# Designing a nanobody against an ABM domain-containing protein

The target is an ABM domain-containing protein from Actinomycetota.

Target sequence, possibly one domain of the protein: MTVVKINAITVPAGQGPELEARFAARFAQGCMGDVDGFLGYELLRPVAGDTRYFVYTRWESDAAFQAWRTDGREAAHCDSSSPQVGTGADLLEFEAIDLAASPAAAAEG

Starting nanobody, numbered sequentially rather than by an antibody scheme: QVQLQESGGGLVQAGGSLRLSCAASGSVSSLLVMTWYRQAPGKQREWVATMLPKNKGLYASSVEGRFTLSRDNAKNTVYLQMNSLKPEDTAVYYCNLYQKGTDYWGQGTQVTVSS

All structures and binding changes here are computed predictions, with no measurement to confirm them.

## Step 1: L58V and Y98N

In the starting binder, CDR2 residue L58 rests against target A21, while Y98 in CDR3 contacts target R26 and hydrogen-bonds to the H77 backbone. The replacements are predicted to be tolerated, with no clear gain, so the starting design remains the baseline.

V58 still reaches A21, and N98 hydrogen-bonds to target Q29, which may offset losing the tyrosine's contacts.

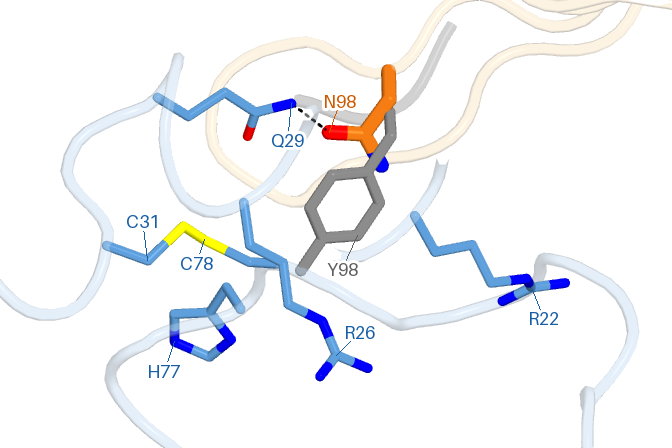
Binder Y98N near target R22, R26, Q29 and H77, with the old side chain gray, the new one orange and target residues blue. The close-ups each come from a single predicted structure, whose polar contacts are dashed; the text follows the consensus of the predictions, so the two can differ.

## Step 2: L31K and L32Y

In CDR1, L31 hydrogen-bonds through its backbone to target Q29, and L32 has no lasting contact. This pair is predicted to be advantageous and joins the baseline.

K31 keeps the bond, Y32 grazes Q29, and binder K100 gains a backbone bond to Q29, although binder T50 loses target A21. The loops may sit better around Q29, but neither replacement can be credited alone.

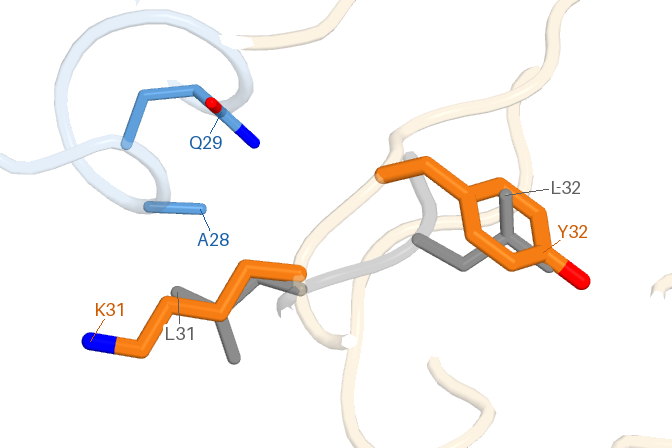
Binder L31K and L32Y beside target A28 and Q29.

## Step 3: L52I and Y98T

L52 in CDR2 lies against target A24 and A25. Y98 now contacts target A25, R26 and Q29 and bonds to the C78 backbone. The combination is predicted to be damaging and is dropped.

I52 shifts to target A25 and A28, while T98 only brushes Q29. Binder V33 picks up Q29, but K100 loses its bond there. Threonine is probably too short to replace the ring's contacts.

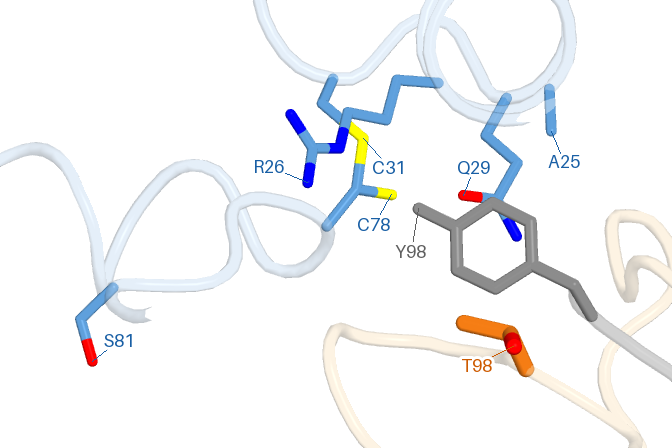
Binder Y98T among target A25, R26, Q29 and C78.

## Step 4: L52V and L58W

Both leucines face the target helix, L52 at A24 and A25 and L58 at A21. Predicted to be advantageous, these replacements are both carried forward.

V52 keeps A24, and W58 spreads over target E20, A21 and A24. Binder T50 regains A21, while Y98 loses target R26. Alanines leave a helix face low and nonpolar, which plausibly suits a broad indole ring with a smaller neighbor.

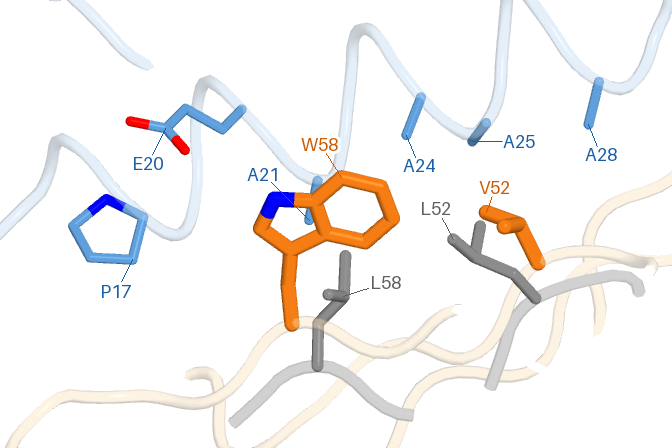
Binder L52V and L58W against target E20, A21, A24 and A25.

## Step 5: G101L and D103S

In CDR3, G101 skims target H77 and D79, and D103 hydrogen-bonds to target S80 and S81. The change is predicted to be tolerated but about neutral, leaving the baseline unchanged.

L101 meets target C78, and S103 bonds only to S81. Binder Y37 gains target P83, and Y98 gains packing and a hydrogen bond at D79. These additions may simply balance the lost aspartate bonds.

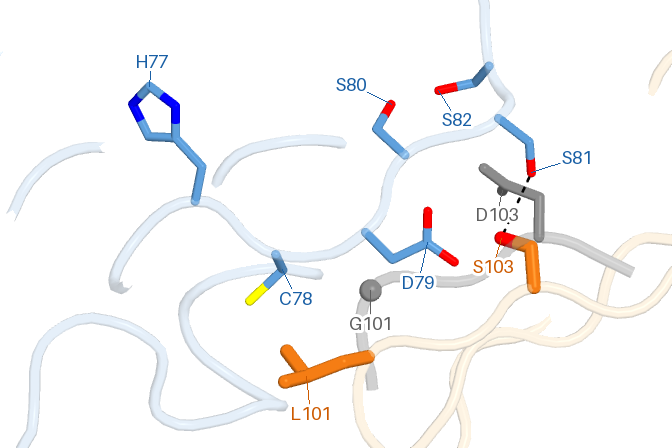
Binder G101L and D103S along the target loop from H77 to S82.

## Step 6: T50S and P53H

CDR2 residues T50 and P53 sit against target A21 and A28, respectively. Replacing them this way is predicted to be severely damaging.

S50 hardly reaches A21, and H53 finds no steady partner. Threonine's methyl group and proline's compact ring probably supply the close fit that alanines require, and proline may also hold the loop's shape.

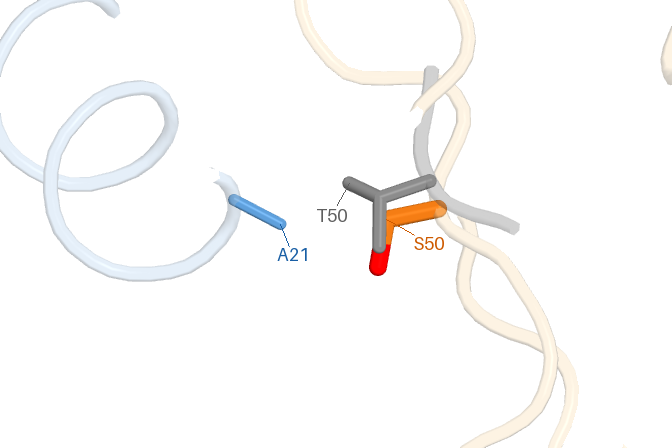
Binder T50S beside target A21.

## Step 7: V33Q and Y98H

V33 in CDR1 touches target A25. In the current baseline, Y98 lies against target Q29 and S80 and bonds to the C78 backbone. The pair is predicted to be highly damaging.

No reliable bound arrangement emerges, so new contacts cannot be assigned. A longer, polar glutamine may fit poorly against A25, though the histidine could also contribute.

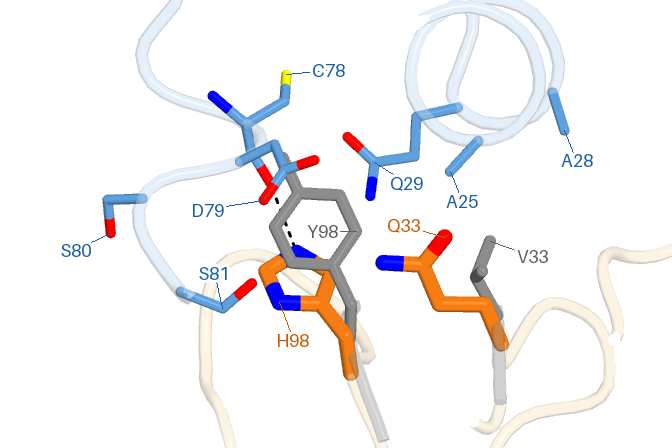
Binder V33Q and Y98H near target A25, Q29, C78 and S80.

## Step 8: T50I and W58M

Binder T50 and W58 share target A21, with W58 also covering E20 and A24. Together, the replacements are predicted to be severely damaging.

The binder's placement becomes uncertain. Isoleucine might crowd A21, while flexible methionine lacks the indole's flat surface.

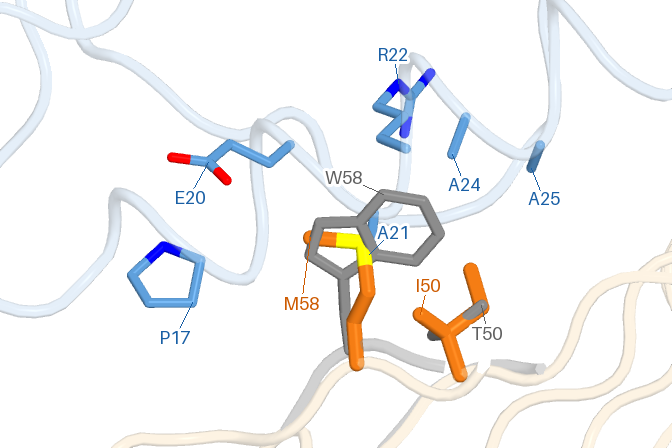
Binder T50I and W58M overlaid on the earlier design's pose, near target E20, A21 and A24.

## Step 9: V33P and W58L

V33 contacts target A25, and W58 covers the adjacent stretch of helix. This variant is predicted to be strongly damaging.

It has no dependable pose to interpret. Proline removes a backbone NH and could distort the end of CDR1, and leucine offers less surface than tryptophan.

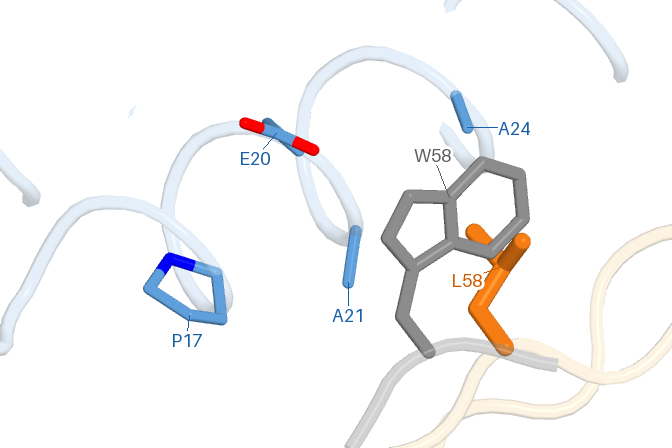
Binder W58L near target P17, E20, A21 and A24.

## Step 10: V33F and Y98A

The valine facing target A25 grows, while the tyrosine reaching target Q29, C78 and S80 shrinks. The exchange is predicted to be very damaging.

The modelled complex is too uncertain to show contacts. Phenylalanine may be too bulky beside the helix, and alanine cannot make a side-chain hydrogen bond.

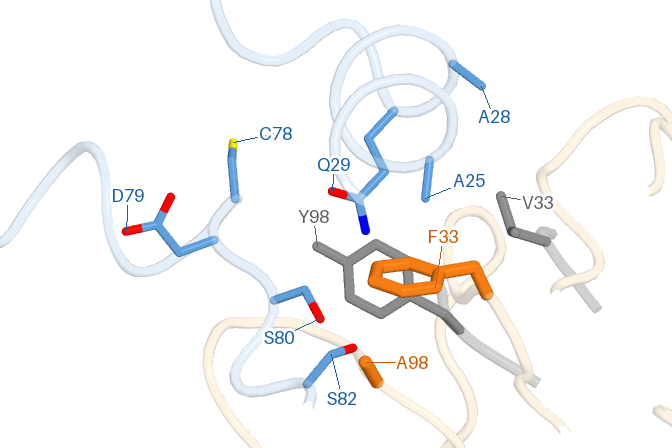
Binder V33F and Y98A with target A25, Q29, C78 and S80.

## Step 11: T50P and G101N

T50 rests on target A21, and G101 lightly touches target H77 and D79. These replacements are predicted to be severely damaging.

Without a trustworthy pose, contacts cannot explain why. Proline could disrupt the strand leading into CDR2. Glycine itself seems less essential, since leucine at 101 is tolerated in step 5.

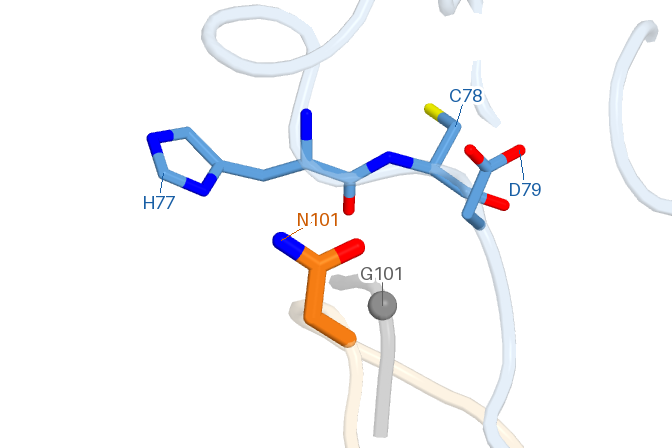
Binder G101N overlaid on the earlier design's pose, beside target H77, C78 and D79.

## Step 12: K31I and V52L

K31 bonds through its backbone to target Q29, and V52 contacts target A24. The combination is predicted to be highly damaging.

Yet I31 keeps the bond, L52 touches both A24 and A25, and binder D103 adds target S82. The contacts do not explain this result, a reminder that a more extensive interface need not be a better one.

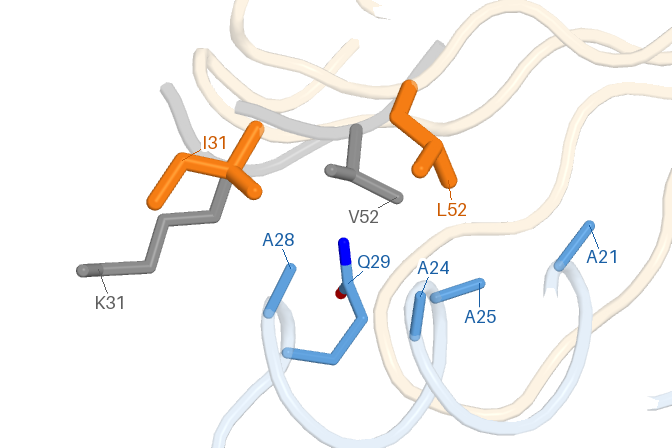
Binder K31I and V52L facing target A24, A25 and Q29.

## Step 13: K100P and D103Y

The K100 backbone bonds to target Q29, while D103 bonds to target S80 and S81. Changing both is predicted to be strongly damaging.

P100 and Y103 merely lean against Q29 and S81, and binder Y98 loses its bond to target C78. Proline has no backbone NH to donate, and packing appears to be a poor substitute for hydrogen bonds on this polar surface.

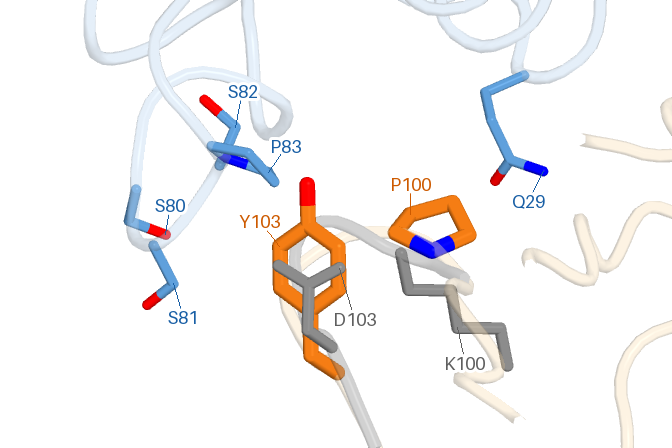
Binder K100P and D103Y near target Q29, S80 and S81.

## Step 14: W58K and Y98L

W58 covers target E20, A21 and A24, and Y98 links target Q29 with C78 and S80. Swapping out these aromatics is predicted to be severely damaging.

No convincing binding mode remains. Lysine could in principle pair with E20 but probably covers the alanines poorly, and leucine has no polar group to offer the target loop.

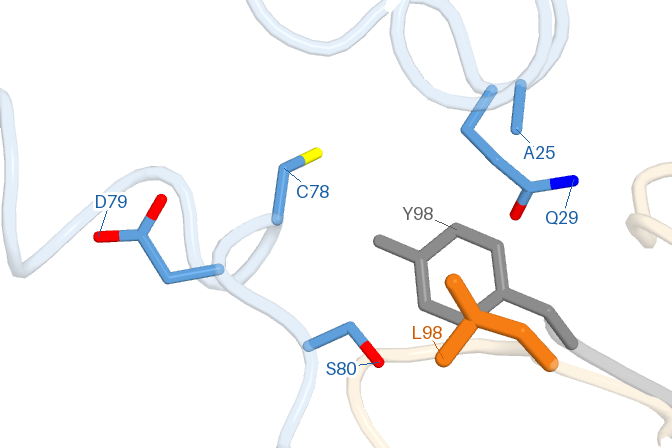
Binder Y98L overlaid on the earlier design's pose, near target Q29, C78 and S80.

## Step 15: Y32L and W58M

Y32 only brushes target Q29, whereas W58 lies across target E20, A21 and A24. The pair is predicted to be very damaging.

L32 has no persistent contact, and M58 misses A24. Binder K100 loses its Q29 bond, although Y98 regains target R26. That bond appears alongside Y32 in step 2, suggesting that this tyrosine helps position CDR3.

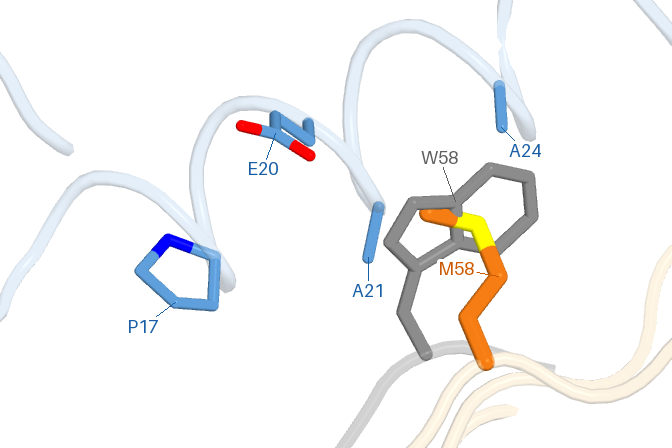
Binder W58M against target E20, A21 and A24.

## Step 16: P53K and Y59K

In CDR2, P53 sits on target A28 and Y59 grazes target P17. Introducing the lysines is predicted to be damaging.

K59 keeps the marginal contact, but K53 loses A28. As in step 6, removing the proline is a plausible cause, though it is not tested alone.

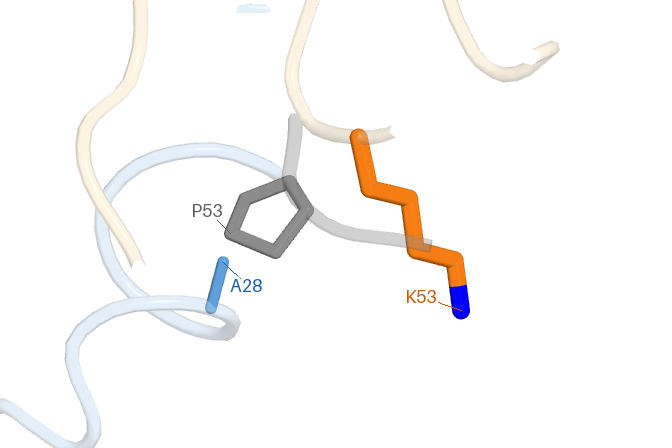
Binder P53K beside target A28.

## Step 17: K31L and W58L

K31, with its backbone bond to target Q29, and W58, spanning target E20, A21 and A24, both return to leucine. The reversal is predicted to be highly damaging.

The binder cannot be placed reliably, even though the starting design has both leucines. One possibility is that the smaller V52 works only with a large neighbor at 58.

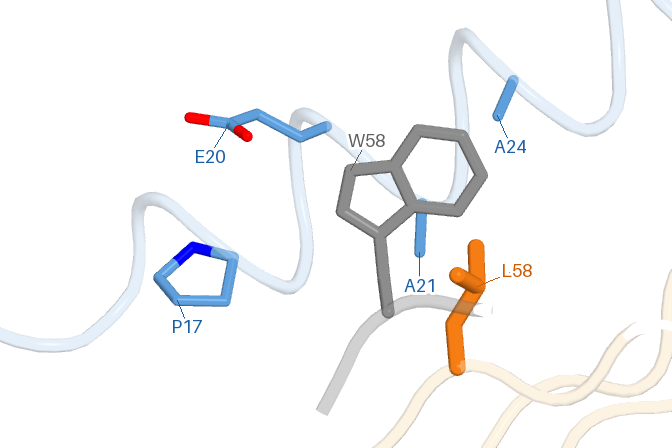
Binder W58L with target P17, E20, A21 and A24.

## Step 18: Y98Q and D103E

Y98 contacts target Q29 and S80 and bonds to the C78 backbone, while D103 bonds to target S80 and S81. The pair is predicted to be advantageous and enters the baseline.

Q98 lightly touches target A25, Q29 and C78 through S80. E103 keeps the serine bonds and adds packing against S80. The backbone bond to Q29 now comes from binder G101 instead of K31 and K100. Glutamate's extra reach and a slimmer polar residue at 98 may let CDR3 settle better, though their effects cannot be separated.

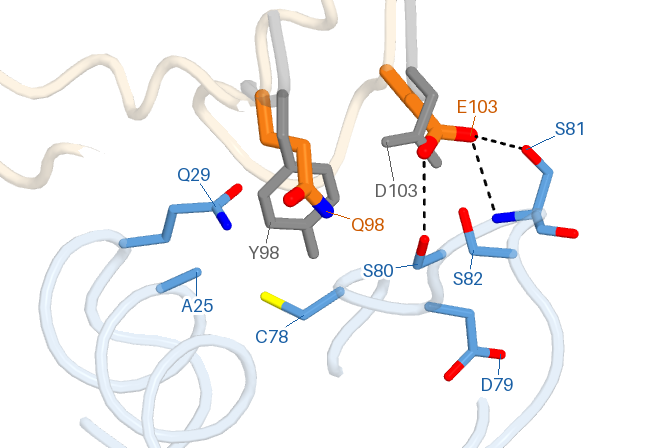
Binder Y98Q and D103E among target Q29, C78, S80 and S81.

## The final design and what the target wants

The best design comes from step 18 and carries L31K, L32Y, L52V, L58W, Y98Q and D103E. Together these are predicted to be strongly advantageous over the start, with moderate confidence in the modelled interface.

Final sequence: QVQLQESGGGLVQAGGSLRLSCAASGSVSSKYVMTWYRQAPGKQREWVATMVPKNKGWYASSVEGRFTLSRDNAKNTVYLQMNSLKPEDTAVYYCNLQQKGTEYWGQGTQVTVSS

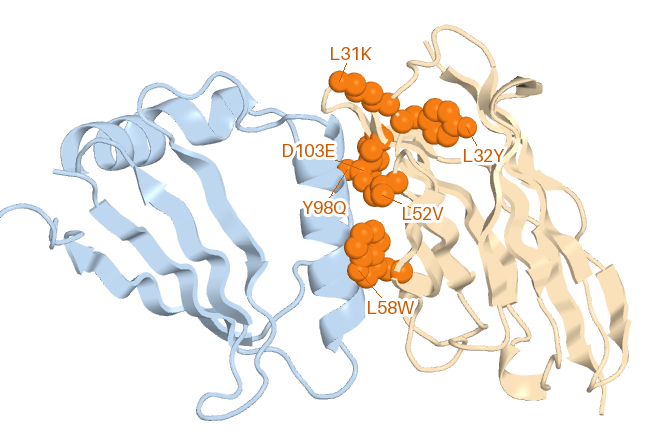
The whole final complex, with the target pale blue, the binder pale orange and side chains that differ from the start as orange spheres.

Against the alanine-rich target helix, the predictions favor compact binder side chains flanked by large aromatics. Binder V33, T50, V52 and P53 meet target A25, A21, A24 and A28, respectively. Framework W47 covers target P17, E18 and A21, while W58 covers E20, A21 and A24 and hydrogen-bonds to E20.

Around target Q29 and the serine-rich loop, they favor polar partners: a CDR3 backbone bond to Q29, glutamine at binder 98 paired with glutamate at 103, and framework Y37 bonding to target S82. Binder K31 and Y32 are favored as a pair despite little direct contact.

The predictions argue against shrinking binder W58, replacing P53, adding bulk or proline at 33 or 50, and trading CDR3 hydrogen bonds for packing alone. Because every step changes two residues, each single-position preference remains an inference.